Student: A phenylalanine juts from a helix of the target, with an isoleucine and an arginine one turn along. The protein is the ClpS core domain-containing adaptor from Vulcanimicrobium alpinum, and the binder is a helical minibinder of 69 residues.

The target reads: MRGVRGEPGNMAPVTLADDTVAPVSKPLPLYNVIAHNCDCHTFDDVIFGFIRILGMCARDATVKADEIDHYSSAVVAQAHQELAEHYAARLRDEIISRANTRLRTSVQPASRSYDGVGG

The starting binder reads: DDADEEEYVAAVAEILIRRIRRYARRNPDKADEADEMLRLVIRIYVRLLLLIRRRRGEPSRWAERFEQQ

Computed backbone of the complex, before any changes:
């Protein structure tokens, strides 16, 4: 099996008989999780989600919430696609405003993103 | 100067957040309680942060837009 070194879900290569196929090797692309500004969420709701779901410290969560306010969006995580989509979904589903609106999130490839490296 | 106050408030909040996370890991059947404690800590943290910024006369329009409801 597979072990898994450097790649999430790294399962292809450990067939004992055919390890000569081993370098099916493309690096998995990274994806940015982007949180978008809206008028419906409070500062503390967003900071809660960044701390609870993304594991940020209070300072980093505050910086990102400020960034969203200033620039309408911010990259709040960077991960391989499955994990990035998981984070985006959890942020959307678990940060619900008092008006029952969901936080808007999106996932896009991190190739040459201007903020490209997530924290 | 007043940046030190924000850093102090964030550091205290982080201590409490780490304790809440530890509590939640040790008591997975209490995850809702842990989330409620976390929300309270963060609400207090944000209120203190906004008071510090208001006392400095800095515009907090962008933080208050997140807070308006």
């Amino acid at each position: 099996m597979r072990g898994v070194r450097g790649e999430p879900g790294n399962m292809a290569p450990v067939t004992l008989a055919d390890d000569t196929v081993a370098p099916v090797s493309k690096p998995l692309p990274l994806y940015n999780v982007i949180a978008h500004n809206c008028d419906c969420h409070t500062f503390d709701d967003v900071i809660f989600g960044f701390i609870r779901i993304l594991g940020m410290c209070a300072r980093d969560a505050t910086v990102k919430a400020d960034e969203i306010d200033h620039y309408s969006s911010a990259v709040v995580a960077q991960a391989h696609q499955e994990l990035a989509e998981h984070y985006a979904a959890r942020l959307r589903d678990e940060i619900i405003s008092r008006a029952n609106t969901r936080l808007r999130t999106s996932v896009q490839p991190a190739s040459r993103s201007y903020d490209g490296v997530g924290g | 100067d007043d940046a030190d106050e924000e850093e102090y408030v964030a550091a205290v909040a982080e201590i409490l957040i780490r304790r809440i996370r530890r509590y939640a890991r040790r008591n997975p059947d209490k995850a809702d309680e842990a989330d409620e404690m976390l929300r309270l800590v963060i609400r207090i943290y944000v209120r203190l942060l906004l008071l510090i910024r208001r006392r400095r006369g800095e515009p907090s329009r962008w933080a208050e837009r997140f807070e308006q409801q």

Tutor: That phenylalanine is the target's Phe48, facing the binder's second helix. Every structure and outcome here is a model's prediction, with no laboratory measurement behind it. Mutated residues always belong to the binder, and the partners they touch to the target. Each mutant is made from the incumbent, the best design so far, and compared with it.

Student: Glu14 rests on Cys57 and hydrogen-bonds to the Ala58 backbone, Val46 meets Phe43 and Asp44, and Glu67 grazes Thr42. Would E14V, V46L and E67D hurt binding?

Tutor: Yes, they're predicted to hurt badly, leaving no reliable pose. Valine's side chain cannot hydrogen-bond, which may matter, but the mutations can't be separated.

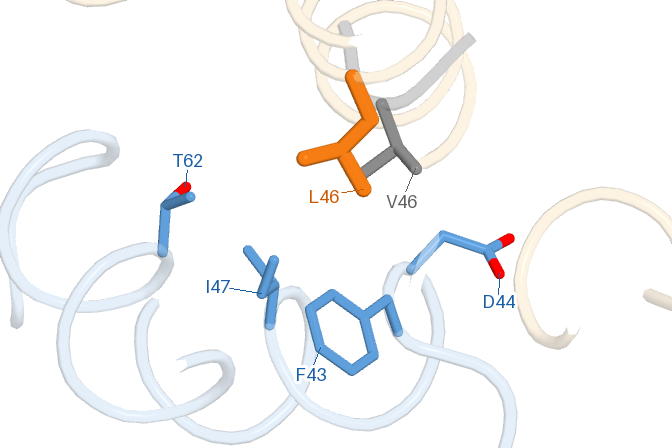
V46L near target Phe43, Asp44, Ile47 and Thr62; close-ups show old side chains gray, new ones orange and target residues blue. These views use one predicted model apiece and draw its polar contacts as dashes; the text follows the consensus of the predictions, so the two can differ.

Student: Asp35 lies against Phe48 and pairs with Arg52, Tyr45 touches Ala58 and hydrogen-bonds to Thr62, and Arg65 pairs with Asp39. Summarise the consequence of D35K, Y45K and R65K.

Tutor: Greatly reduced binding is predicted, with no dependable placement. One suspect is lysine at 35, which would face Arg52 with a like charge.

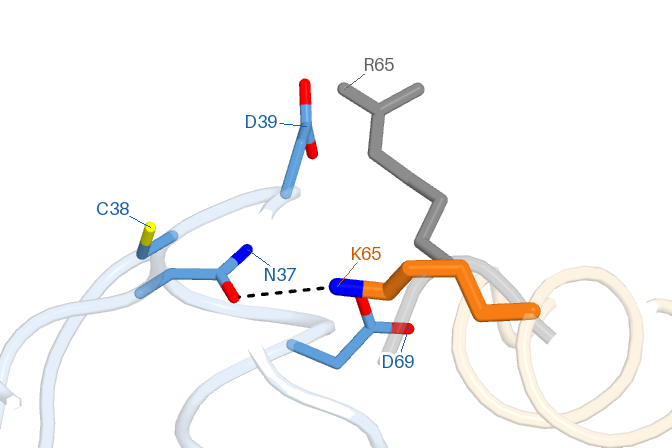
R65K near target Asn37, Cys38, Asp39 and Asp69.

Student: Arg21 touches Gly55 and hydrogen-bonds to the backbones of Ile51 and Met56. Phe66 meets Thr42, and Gln68 has no regular partner. Could R21K, F66A and Q68R tighten the hold?

Tutor: No, the modelled hold stays similar. Lys21 keeps the Ile51 bond, Ala66 lets go, and Arg68 brushes Asp39. The lost contacts seem dispensable, although a new bond from binder Arg65 to Asn37 may compensate.

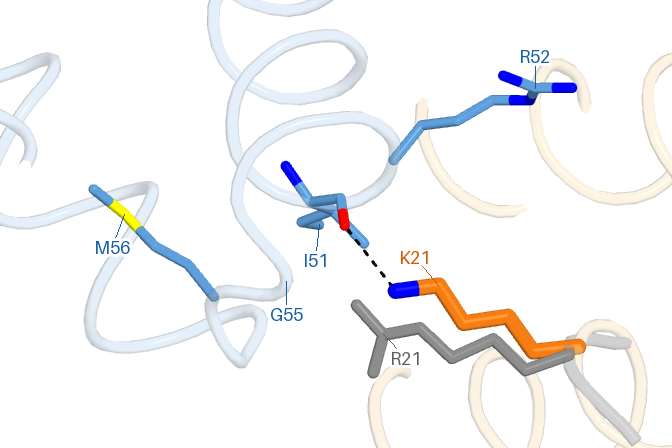
R21K near target Ile51, Arg52, Gly55 and Met56.

Student: Leu38 leans on Phe48 and Arg52, while Ile42 nestles among Asp44, Ile47, Phe48 and Ile51. Does binding get worse or better with L38M and I42R?

Tutor: Much worse, most likely, as the model finds no convincing complex. Burying arginine's charge in that largely greasy patch is a plausible cause.

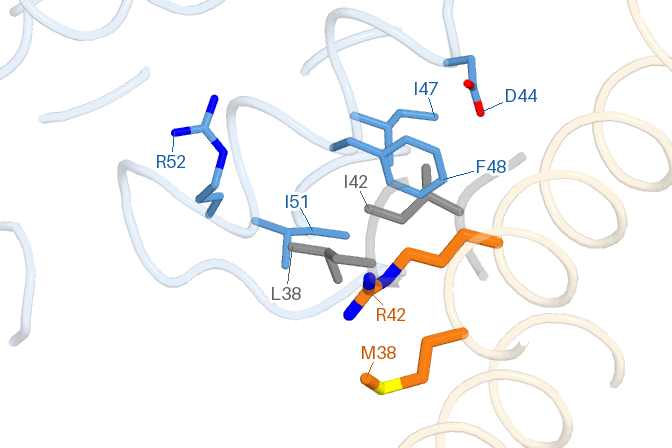
I42R and L38M near target Asp44, Ile47, Phe48, Ile51 and Arg52.

Student: Arg43 grazes Asp44, Arg53 forms a salt bridge with Asp66, and Gln68 is free. Do R43H, R53W and Q68R reduce affinity?

Tutor: Yes, predicted affinity decreases. His43 hydrogen-bonds to Asp44 and Arg68 brushes Asp39, but Trp53 only skims Thr62. The lost salt bridge may outweigh the gains, which include binder Arg65 pairing with Asp69.

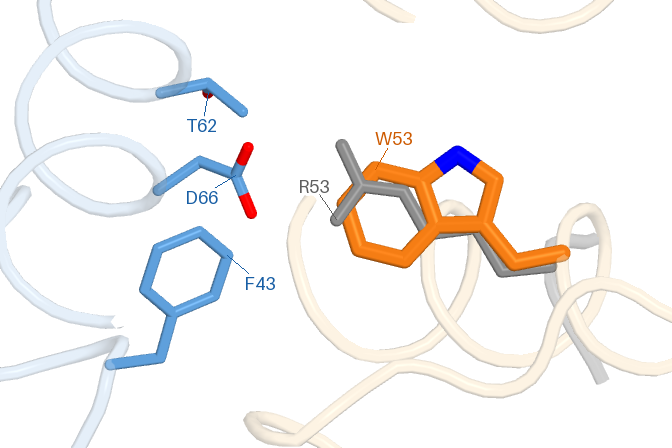
R53W near target Phe43, Thr62 and Asp66.

Student: Glu14 holds Cys57 and the Ala58 backbone, and Ser60 sits in a loop without a partner. Would E14D and S60P hurt?

Tutor: No, likely no real effect. Asp14 keeps the hydrogen bond and touches both residues, so a shorter acid apparently serves here. Pro60 stays clear of the target.

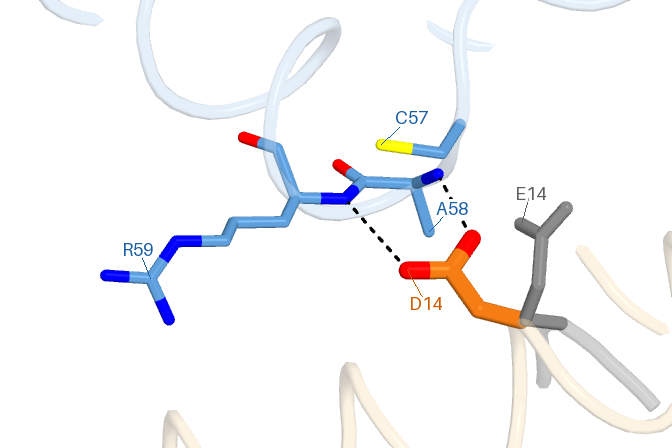
E14D near target Cys57, Ala58 and Arg59.

Student: Arg39 lies against Phe48, and Phe66 against Thr42. What follows from R39M and F66P?

Tutor: Reduced binding, by prediction. Met39 still meets Phe48, Pro66 touches Arg98, and binder Arg65 loses its bridge to Asp39. Proline lacks a backbone NH, so it may distort the third helix.

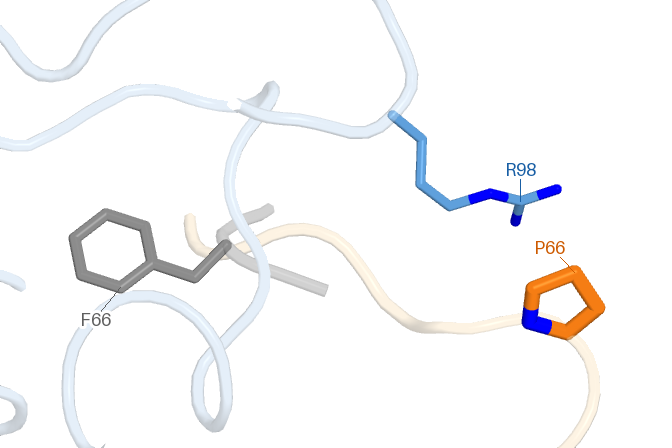
F66P near target Arg98, with the old binder laid onto the new pose.

Student: Glu7 grazes Arg59, Arg39 meets Phe48, and Arg53 pairs with Asp66. Could E7W, R39H and R53H give a tighter hold?

Tutor: No, a far looser one is expected. Trp7 and His39 keep the old contacts, but His53 loses its partner, and binder Leu50 leaves Phe43. Histidine, shorter and mostly neutral, probably cannot stand in for that arginine.

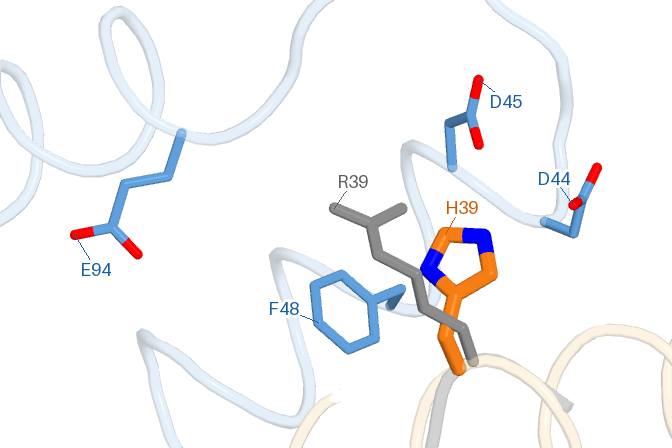
R39H near target Asp44, Asp45, Phe48 and Glu94.

Student: Glu14 has its hold on Cys57 and Ala58, and Arg43 just reaches Asp44. Worse or better with E14Y and R43K?

Tutor: Worse, most likely. Lys43 behaves much like arginine, while Tyr14 keeps Cys57 but loses the backbone bond. That suggests the site prefers a carboxylate, a good acceptor for a backbone NH.

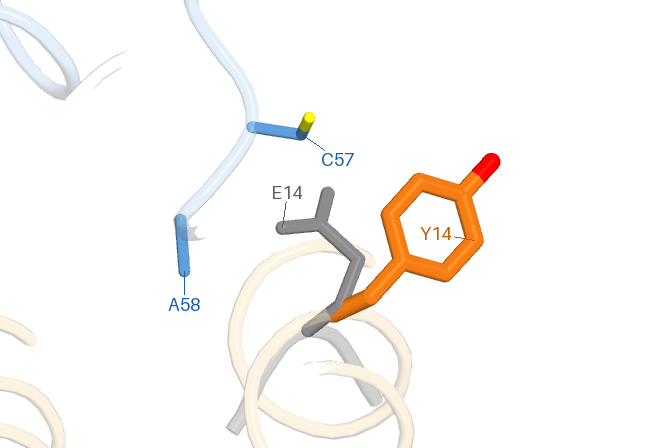
E14Y near target Cys57 and Ala58.

Student: Asp35 and Leu38 both meet Phe48 and Arg52, and Tyr45 touches Ala58 and bonds to Thr62. Do D35I, L38V and Y45F reduce affinity?

Tutor: Yes, computed affinity falls sharply. Ile35 and Val38 keep Phe48 but abandon Arg52, salt bridge included. Phe45 keeps Ala58 but has no hydroxyl for Thr62. Any of these losses could contribute.

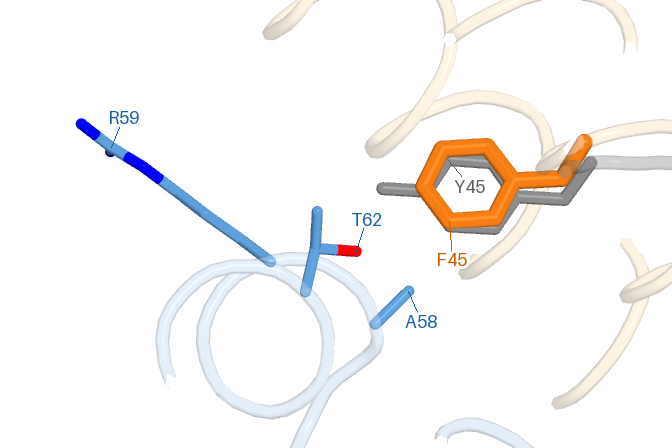
Y45F near target Ala58, Arg59 and Thr62.

Student: Glu14 bonds to Ala58, Ile42 fills the patch by Ile47 and Ile51, and Arg53 pairs with Asp66. Would E14D, I42A and R53L hurt?

Tutor: Yes, they're predicted to hurt greatly. Asp14 retains its bond, but Ala42 reaches only Phe48 and Leu53 finds no partner. Since E14D was tolerated earlier, the emptied patch and broken salt bridge are likelier causes.

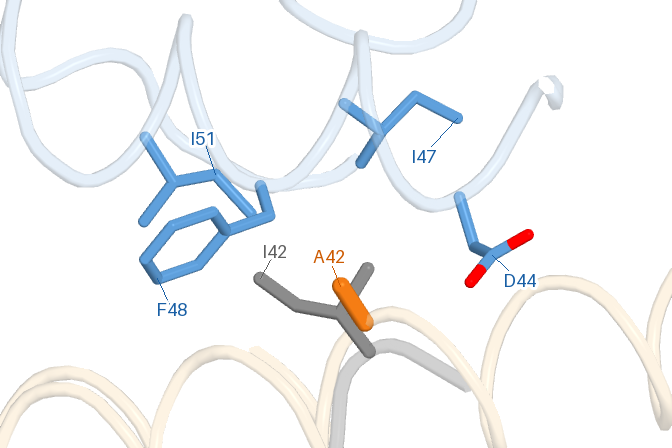
I42A near target Asp44, Ile47, Phe48 and Ile51.

Student: Lys30 has no lasting contact, and Val46 meets Phe43 and Asp44. Summarise the consequence of K30E and V46L.

Tutor: Enhanced binding is predicted, so this becomes the incumbent and both mutations carry forward. Glu30 stays off the target, while Leu46 also reaches Ile47 and Thr62, plausibly filling the space better. The pose shifts: binder Arg65 pairs with Asp69, while the binder gives up its Tyr45 bond to Thr62, Leu50 contact with Phe43 and Arg53 bridge to Asp66. Evidently V46L needn't have been what sank the first mutant.

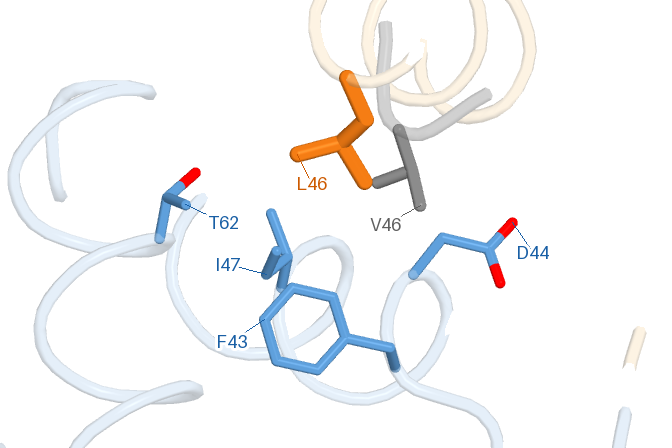
V46L near target Phe43, Asp44, Ile47 and Thr62.

Student: In this incumbent, Glu14 still holds Cys57 and Ala58, Arg39 meets Phe48, and Gln69 touches Thr42 and bonds to Asp44. Could E14L, R39E and Q69F tighten the hold?

Tutor: No, the prediction is far looser, without a trustworthy pose. Leu14 and Phe69 forfeit side-chain hydrogen bonds, and Glu39 may be repelled by the target's nearby Asp44 and Asp45.

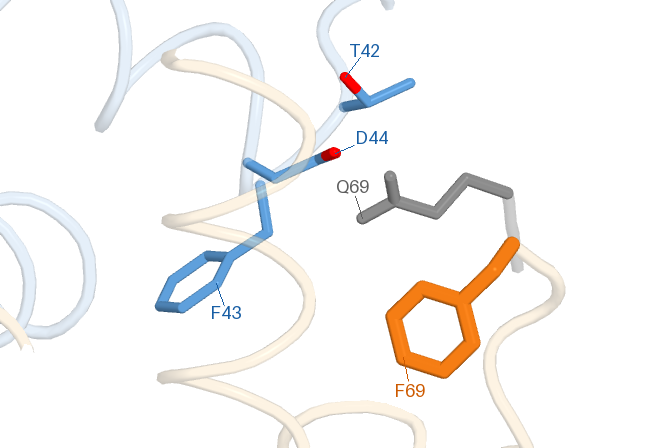
Q69F near target Thr42, Phe43 and Asp44, with the mutant laid onto the earlier design's pose.

Student: Glu14 has those same partners, and Ala31 has none. Worse or better with E14D and A31S?

Tutor: Worse, most likely. Asp14 keeps its bond and Ser31 makes no steady contact. Binder Leu46 slips off Thr62, yet binder Tyr45 and Arg53 recover their polar links, so the contacts offer no clear explanation.

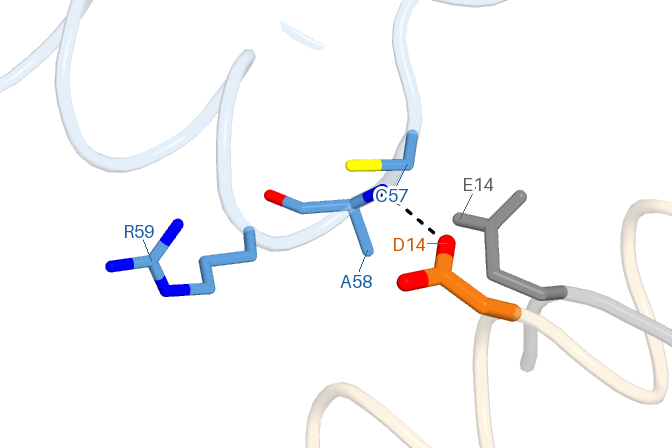
E14D near target Cys57, Ala58 and Arg59.

Student: Ala13 grazes Ala58, Ile17 rests on Ile51, and Arg39 on Phe48. Do A13S, I17V and R39F reduce affinity?

Tutor: Yes, expected affinity drops steeply, and no pose is convincing. Valine may fall short of Ile51, or a rigid ring may crowd Phe48.

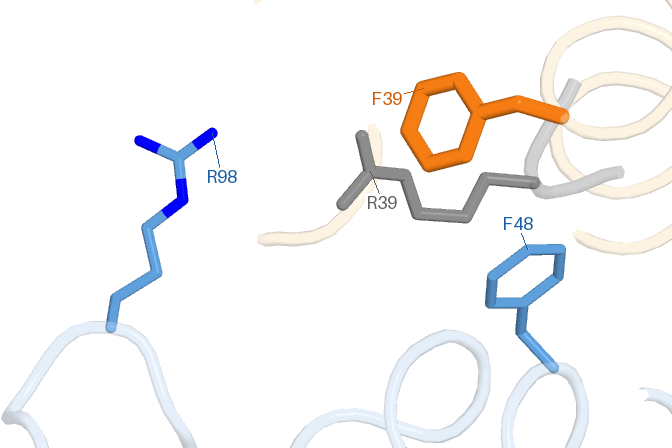
R39F near target Phe48 and Arg98.

Student: Glu14 bonds to Ala58, Tyr45 touches it, and Arg61 pairs with Asp66 while resting on His70. Would E14V, Y45H and R61Y hurt?

Tutor: Yes, severely, according to the model, which cannot place the binder with confidence. Removing both the acid at 14 and the charge facing Asp66 could explain it.

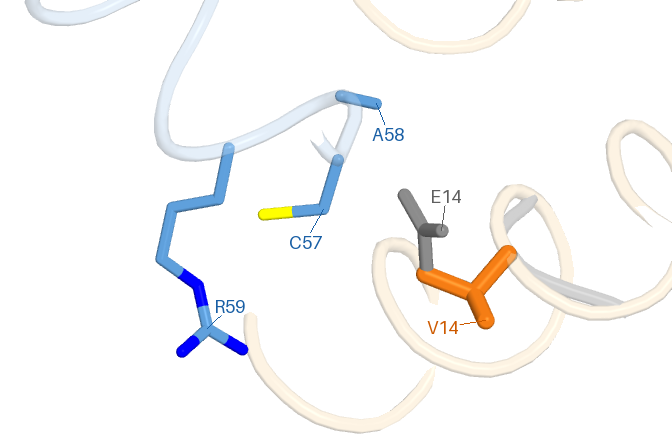
E14V near target Cys57, Ala58 and Arg59, with the mutant laid onto the earlier design's pose.

Student: Ala10 grazes Arg59, and Leu46 touches Phe43, Asp44, Ile47 and Thr62. Arg65 pairs with Asp69 and bonds to Asn37 and the backbones of Cys38 and His41. What follows from A10Q, L46H and R65S?

Tutor: Greatly reduced predicted binding, with no settled pose. Polar histidine probably suits leucine's niche poorly, and serine is too short to span arginine's network.

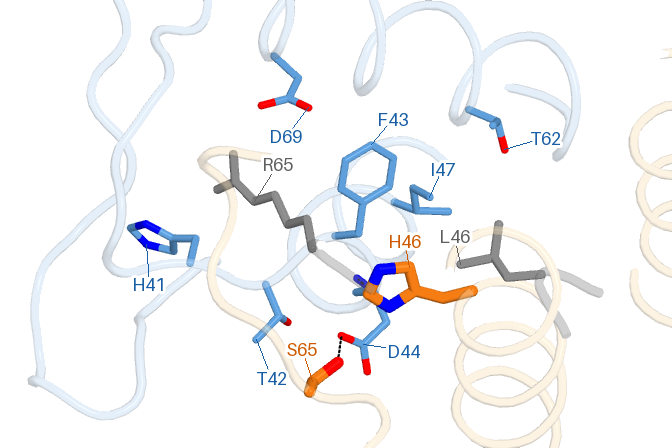
L46H and R65S near target His41, Thr42, Phe43, Asp44, Ile47, Thr62 and Asp69.

Student: Arg21 now bonds only to the Ile51 backbone, while Ala24 and Ser60 lack partners. Could R21F, A24H and S60P tighten the hold?

Tutor: Yes, a tighter hold is predicted, and all three pass into the new incumbent. Phe21 lies against Ile51, while His24 and Pro60 make no steady contact. Covering that hydrophobic side chain may be worth more than an exposed hydrogen bond, though no mutant isolates R21F.

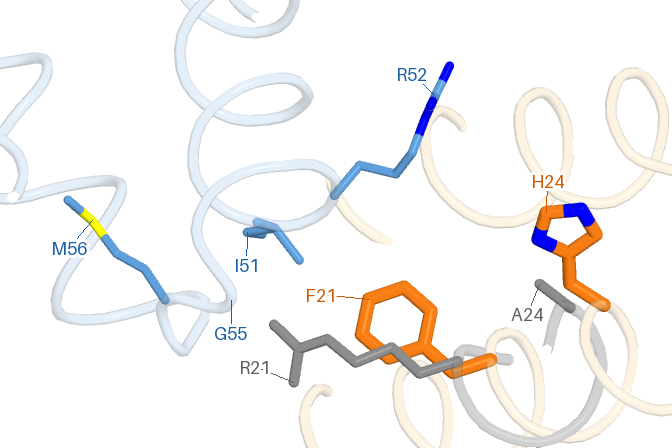
R21F and A24H near target Ile51, Arg52, Gly55 and Met56.

Student: Glu14 still holds Cys57 and Ala58, and Phe66 now only brushes Asp44. Worse or better with E14V and F66R?

Tutor: Much worse, most likely, with no credible pose. Position 66 tolerated alanine earlier, whereas every mutant with valine or leucine at 14 loses its pose, so suspicion falls on E14V.

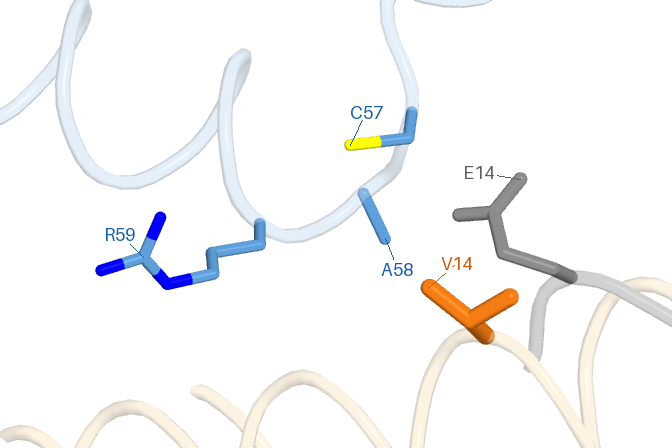
E14V near target Cys57, Ala58 and Arg59.

Student: Which design comes out best?

Tutor: The one carrying R21F, A24H, K30E, V46L and S60P. It has a confidently modelled interface and is predicted to bind far better than the start.

Its sequence is: DDADEEEYVAAVAEILIRRIFRYHRRNPDEADEADEMLRLVIRIYLRLLLLIRRRRGEPPRWAERFEQQ

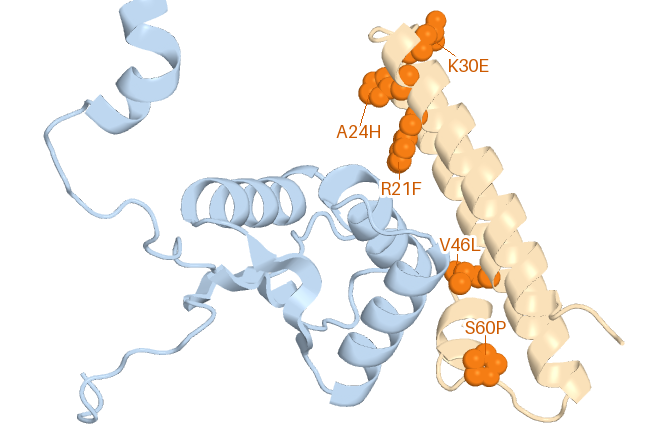
The final complex, with the target pale blue, the binder pale orange and side chains that differ from the start as orange spheres.

Student: So what does this target want from a binder?

Tutor: The predictions favor a hydrophobic centre: binder Leu38, Ile42 and Leu46 across the target's Phe43, Ile47, Phe48 and Ile51, with binder Ile17 and Phe21 also covering Ile51, and Tyr45 against Ala58.

Around it they favor matched polar partners. Binder Glu14 bonds to the Ala58 backbone and Asp35 pairs with Arg52, while binder Arg39, Arg43, Arg61 and Arg65 meet the target's Asp45, Asp44, Asp66 and Asp69, respectively.

They disfavor hydrophobic residues at binder position 14, losing the acid at 35, a charged or tiny residue at 42, histidine at 46 and proline in the third helix. Since the mutations come in groups, each of these preferences remains an inference.